# A nanobody against a TetR family regulator

The target is a TetR family transcriptional regulator from Bacteroidota. The site of interest is formed by two helical stretches and the loop residues that follow them.

Target sequence: MARAKSFEQSEILVKAMELFWRKGYHATSVQDLVGHLGINRASLYHAFNGKEDLFFQAFDNYRKINKSVIMEALYSQPNTKDGIRNLFEAALKERQDRKGCFSVNLTAALMPGDERLQEALRDNQKAFEKIFFDYLKSGEVMGEFPRGKDLRAIASLLYTLYNGVQVISKIETAPSRQLAAVEQVLEFLEVE

Starting nanobody (VHH) sequence: EVQLLESGGGEVQPGGSLRLSCAASGFTGNTLRMSWYRQAPGKQREWVSVILDNGRTFYAESVKGRFTISRDNAKNTLYLQMSSLRAEDTAVYYCAKLVLPGGEMYAYWGQGTLVTVKP

Residues are numbered sequentially along each chain, without an antibody numbering scheme. One side of the target site comprises helical Ser68, Met71, Glu72, Tyr75 and Ser76, followed by Gln77 and Pro78 in a loop. The other comprises helical Asp134, Lys137, Ser138, Val141 and Met142, with Glu144 in a loop.

On the first side, the starting binder places Leu52 against Tyr75, Phe58 against Ser76 and Trp47 against Pro78, while its Arg56 forms a salt bridge with Glu72. On the second, its CDR3 residues Leu98, Met105 and Ala107 cover the helix, and framework residues Tyr37 and Trp109 meet Met142.

The structures and binding effects described here all come from computation, with no experiment behind them. Each step mutates the best design so far, called the reference, and is judged against it.

## Contacts with the two helices

A107E, in CDR3, is expected to reduce affinity sharply. The binder's Ala107 rests against target Val141 and Met142, whereas the glutamate variant has no reliably modelled binding position. A longer, charged side chain probably suits this nonpolar patch poorly, so alanine stays.

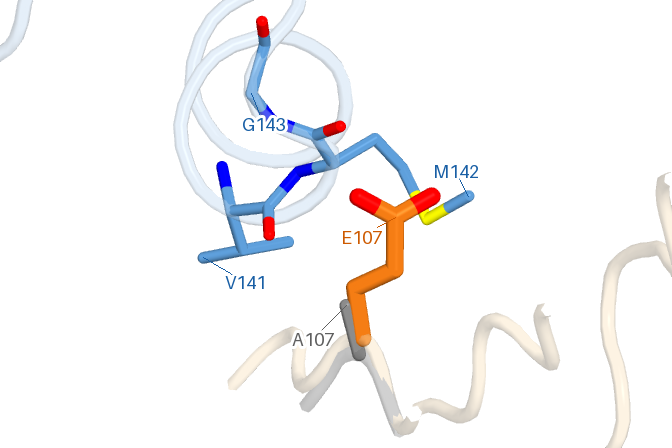
A107E is overlaid on the earlier design's pose, with the old side chain gray, the new one orange, and target Val141, Met142 and Gly143 blue. Only one of the repeated predictions is pictured each time, with dashes for its possible hydrogen bonds; the description keeps to bonds found in a majority of the models.

In CDR2, L52D underperforms badly in silico. Leu52 lies against the ring of target Tyr75, and with aspartate the complex can no longer be predicted with confidence. Burying a carboxylate means stripping away water, a cost that an aromatic face is unlikely to repay. Leucine is retained.

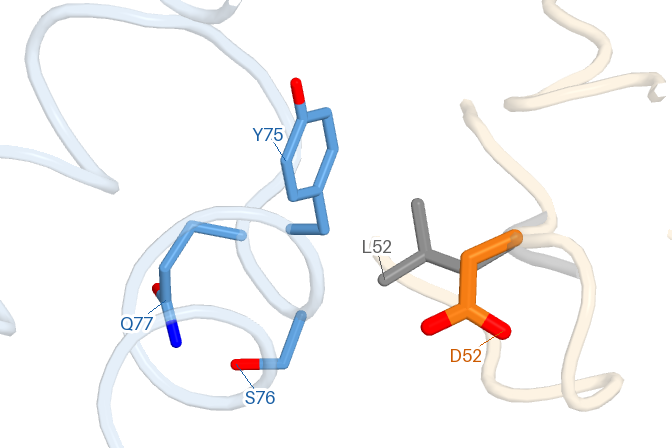
L52D is overlaid on the earlier pose beside target Tyr75, Ser76 and Gln77.

With R33Y, in CDR1, predicted binding is greatly improved. Arg33 only grazes target Ser138, Met142 and Glu144, while the new tyrosine settles against target Tyr75. The likely benefit is the exchange of a flexible, poorly engaged charge for a side chain that makes a steady contact. This design becomes the reference.

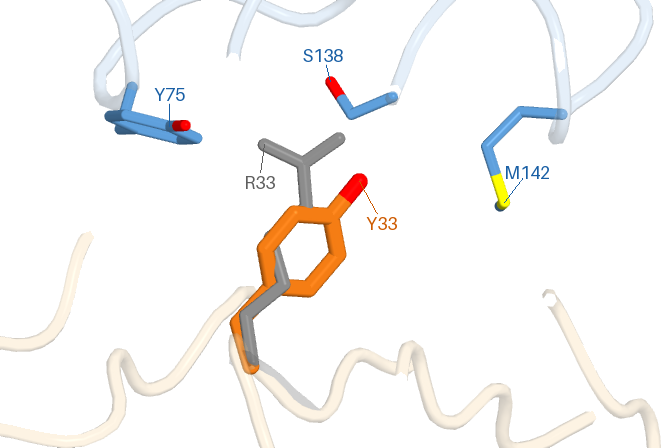
R33Y is shown with the old binder overlaid on the new pose, near target Tyr75, Ser138 and Met142.

L98N is expected to hurt considerably. The binder's Leu98 now contacts target Ser138, Val141 and Met142, but asparagine only skims them. Binder Tyr33 gains both packing and a hydrogen bond with Ser138, apparently too little to offset the lost hydrophobic contact. An extra hydrogen bond need not make a better interface, and the mutation is dropped.

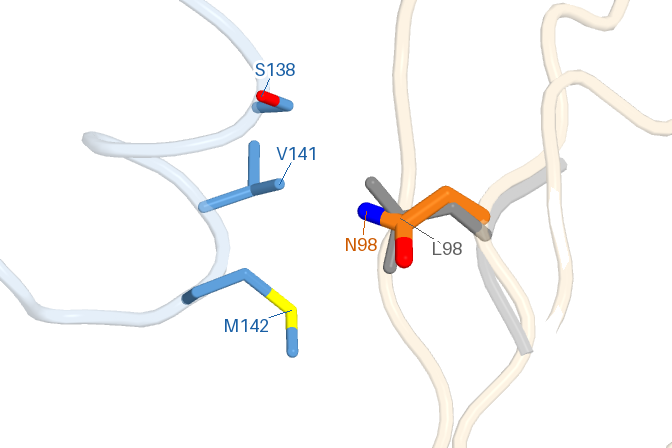
L98N is shown with target Ser138, Val141 and Met142.

Predicted binding falls steeply with V50D. Although the binder's Val50 makes only glancing contact with target Tyr75, the aspartate variant cannot be placed reliably. As at position 52, a charge beside this ring seems poorly tolerated, even where the original contact is light. Valine stays.

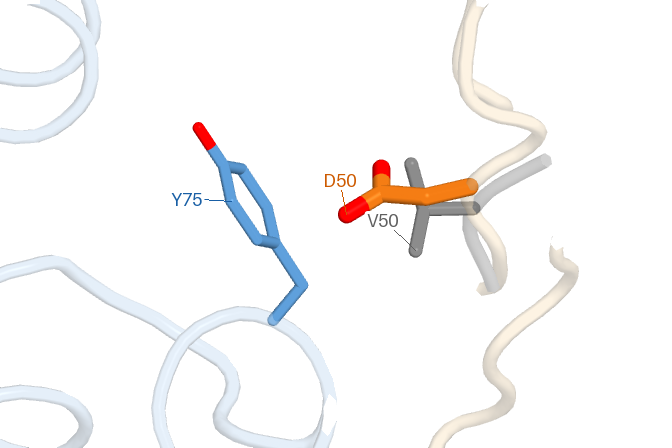
V50D appears beside target Tyr75.

## CDR3 along the Asp134 to Val141 face

M105W strongly underperforms the reference in silico. The binder's Met105 stretches across target Asp134, Lys137, Ser138 and Val141, while tryptophan yields no dependable model of the complex. Hydrophobicity alone appears insufficient: a slender methionine can bend along a helix in ways that a rigid indole cannot.

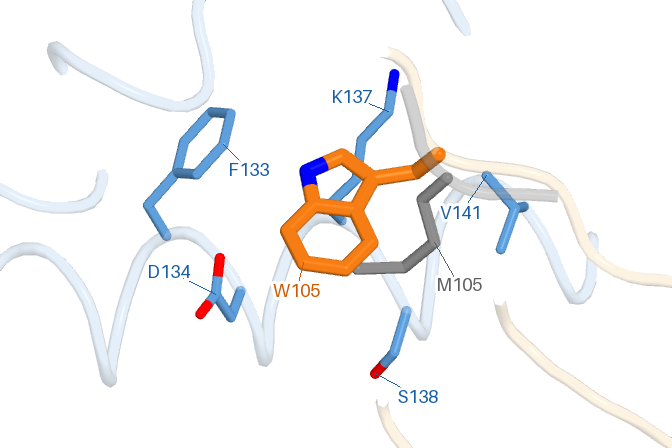
M105W is drawn with target Phe133, Asp134, Lys137, Ser138 and Val141.

M105K is expected to reduce affinity greatly. Lysine resembles methionine in length and flexibility, yet the contacts along the helix give way to an uncertain arrangement. Its charge could in principle pair with target Asp134, but it would also lie near Lys137 and nonpolar Val141.

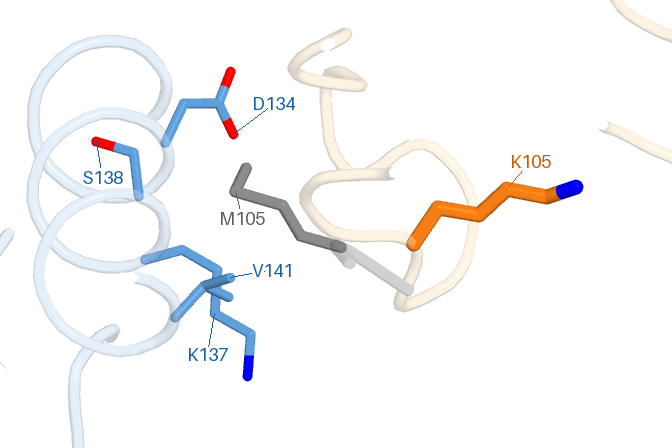
M105K is shown against target Asp134, Lys137, Ser138 and Val141.

The opposite charge, M105E, also brings a large drop in predicted binding. Again no trustworthy complex emerges to replace the methionine contacts, despite the possible partner in target Lys137. Since both charges fare poorly, this face probably rewards nonpolar contact more than charge pairing. The reference keeps Met105 through all of these steps.

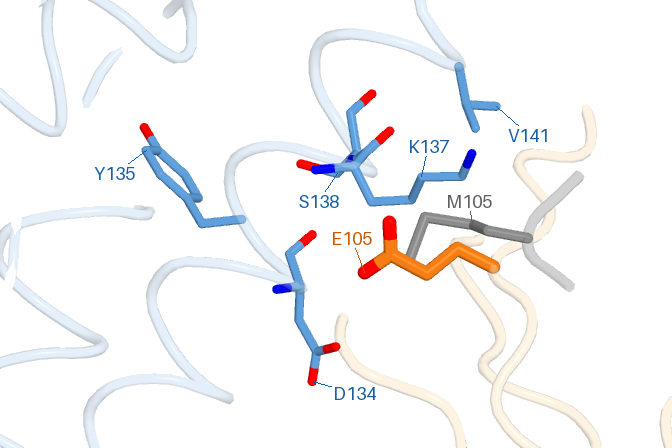
M105E is drawn with target Asp134, Tyr135, Lys137, Ser138 and Val141.

## CDR2 and the Met71 to Tyr75 face

N54D is expected to enhance affinity. Neither asparagine nor aspartate at this binder position holds a steady contact with the target. Nearby, binder Arg56 gives up its salt bridge to target Glu72 and comes to rest against Met71. The effect may be indirect, through the arrangement of CDR2, but the contacts do not establish a cause. N54D is carried forward, making R33Y+N54D the reference.

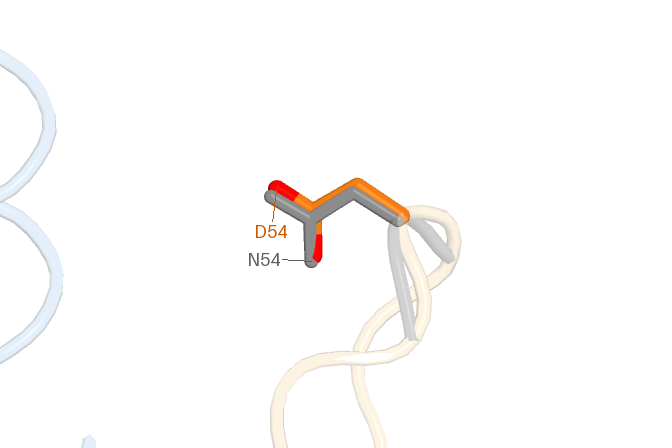
N54D is shown with no target residue close enough to draw.

L52F is expected to hurt substantially. Leucine contacts target Tyr75, and phenylalanine reaches both Tyr75 and Met71, with binder Trp47 and Val50 also closing on Tyr75. However, binder Tyr33 loses its contact with that ring. Binder Arg56 also loses its hydrogen bonds to the side chain and backbone of target Ser68, and approaches the positive charge of target Lys67. The larger ring seems to gain contact at its neighbours' expense, so leucine remains.

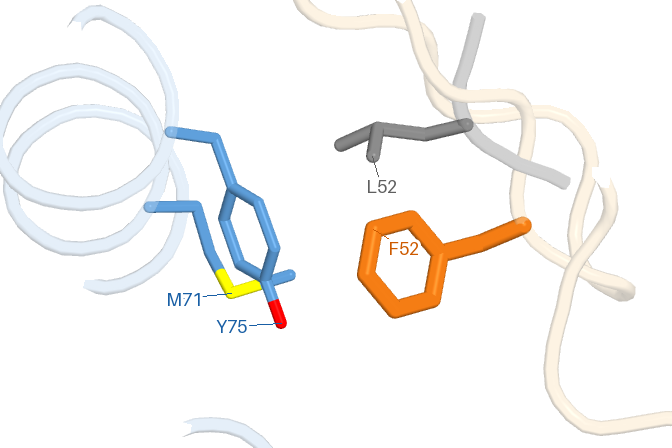
L52F appears with target Met71 and Tyr75.

## Around Tyr75 and Met142, and out to the rim

A96G underperforms in silico and is set aside. The binder's Ala96 lightly brushes target Met142, while glycine has no lasting contact. The missing methyl group may matter, as may the greater backbone freedom of glycine.

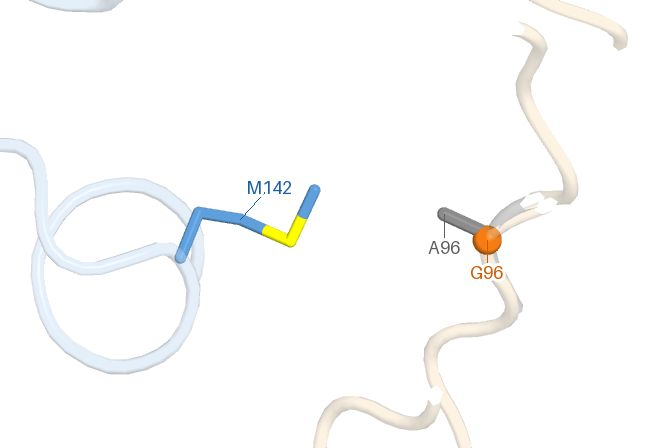
A96G is shown beside target Met142.

Y33T leaves predicted binding essentially unchanged. Threonine contacts target Tyr75, as tyrosine does, although binder Arg56 loses its contact with Met71 and binder Leu98 with Val141. This suggests that position 33 can do without an aromatic ring if it still engages Tyr75. With no clear gain, the reference keeps tyrosine.

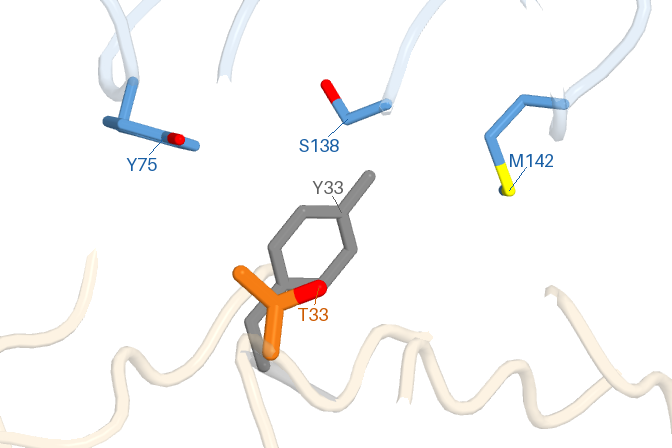
Y33T is drawn with target Tyr75, Ser138 and Met142.

For M105N, predicted binding is much reduced. Where methionine spans target Asp134, Lys137, Ser138 and Val141, the shorter, polar asparagine retains only Lys137. A new contact between binder Leu32 and target Asp134 does not rescue the design. Together with the tryptophan, lysine and glutamate results, this suggests a need for length, flexibility and nonpolar character at once. Met105 stays.

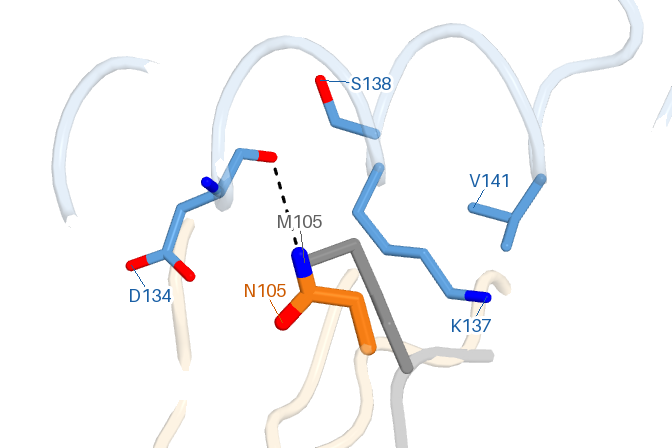
M105N is shown along target Asp134, Lys137, Ser138 and Val141.

Y59D performs about as well as the reference in silico and is not adopted. The binder's Tyr59 has only a marginal contact with target Ser76, and aspartate has no persistent one. Unlike positions 50 and 52, this position probably leaves the charge exposed to water.

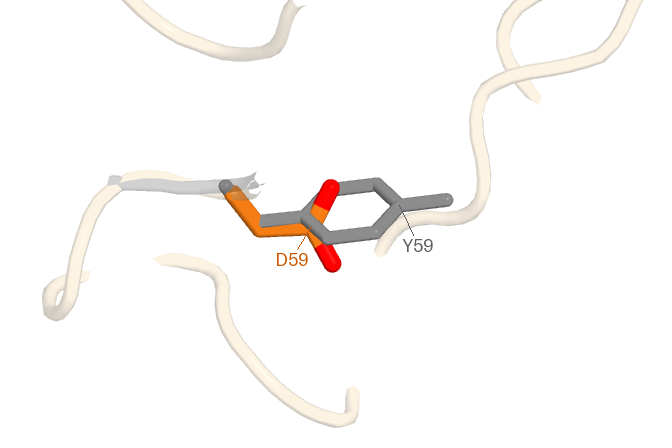
Y59D appears with no target residue within drawing distance.

L98V is expected to help. Leucine touches target Ser138, Val141 and Met142, whereas valine keeps only Met142. Meanwhile, binder Ala96 and Ala107 gain contacts with Met142 relative to the reference. A smaller side chain may let its neighbours settle closer, and valine, unlike asparagine, keeps the patch nonpolar. The reference becomes R33Y+N54D+L98V.

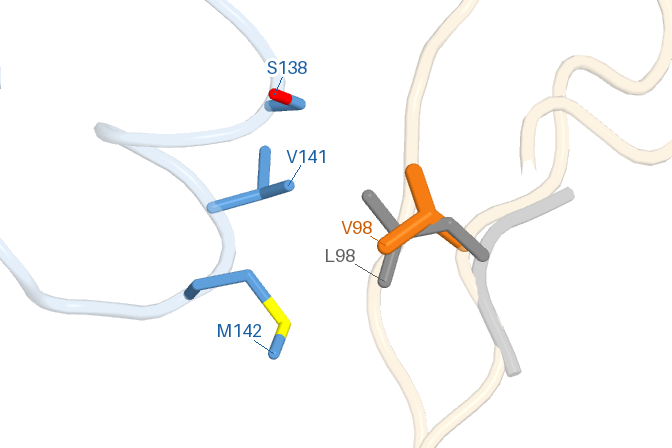
L98V is drawn with target Ser138, Val141 and Met142.

G102D has no appreciable effect on predicted binding. Neither glycine nor aspartate at this CDR3 position engages the target steadily, so the charge seems to have little to gain or disturb. Glycine is kept.

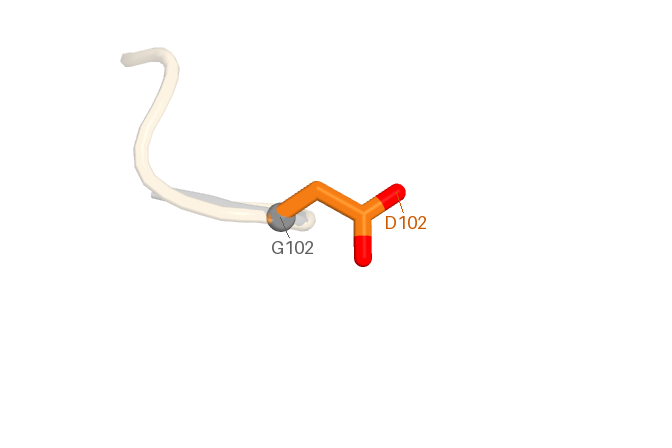
G102D is shown with no target residue near enough to include.

Y33S is expected to reduce affinity. In the current reference, binder Tyr33 lies against target Tyr75 and Ser138, while serine holds no steady contact. Threonine, tested on an earlier reference, did reach Tyr75, so its extra methyl group may supply contact that serine cannot. Tyrosine stays.

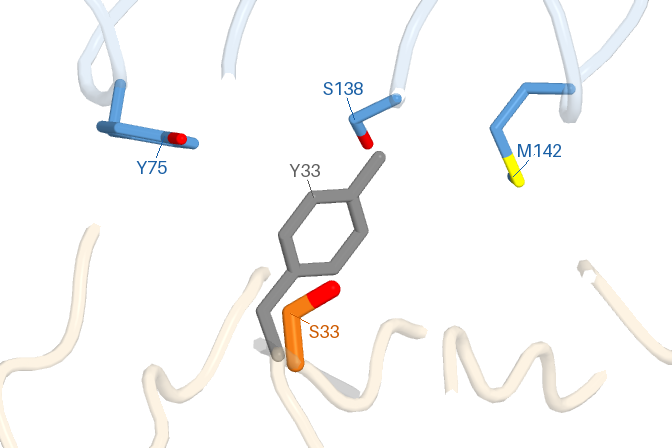
Y33S appears with target Tyr75, Ser138 and Met142.

## The interface as a whole

The best design overall is R33Y+N54D+L98V. It far outperforms the starting nanobody in silico, and its interface is predicted with confidence.

Final sequence: EVQLLESGGGEVQPGGSLRLSCAASGFTGNTLYMSWYRQAPGKQREWVSVILDDGRTFYAESVKGRFTISRDNAKNTLYLQMSSLRAEDTAVYYCAKVVLPGGEMYAYWGQGTLVTVKP

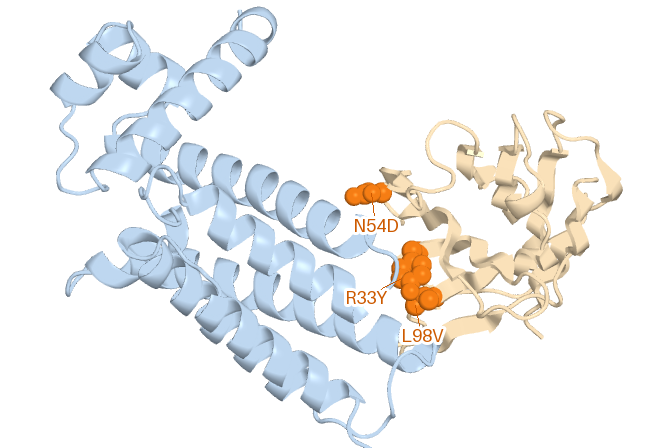
The whole final complex shows the target in pale blue and the binder in pale orange, with the side chains changed by R33Y+N54D+L98V as orange spheres.

The predictions favor a binder that fits uncharged, suitably sized side chains around target Tyr75 and Met142. At Tyr75, this means leucine at binder position 52, supported by Phe58, and a residue at 33 that reaches the ring, such as tyrosine or threonine. Alongside them, binder Trp47 covers target Ser76 to Pro78, while Arg56 hydrogen-bonds to target Ser68 and leans on Met71. Aspartate is favored at binder position 54, though it makes no steady contact itself.

Around target Met142, the favored arrangement has small nonpolar residues, Ala96, Val98 and Ala107, together with the framework aromatics Tyr37 and Trp109. Binder position 105 is best served, among the residues tried, by a flexible methionine lying along the helix from target Asp134 to Val141.

The predictions argue against acidic residues at binder positions 50, 52 and 107, either charge at 105, and asparagine at 98 or 105. They also disfavor bulky rings at 52 and 105, and trimming 33 to serine or 96 to glycine. Negative charge is tolerated at 54, 59 and 102, where it stays clear of the packed interface.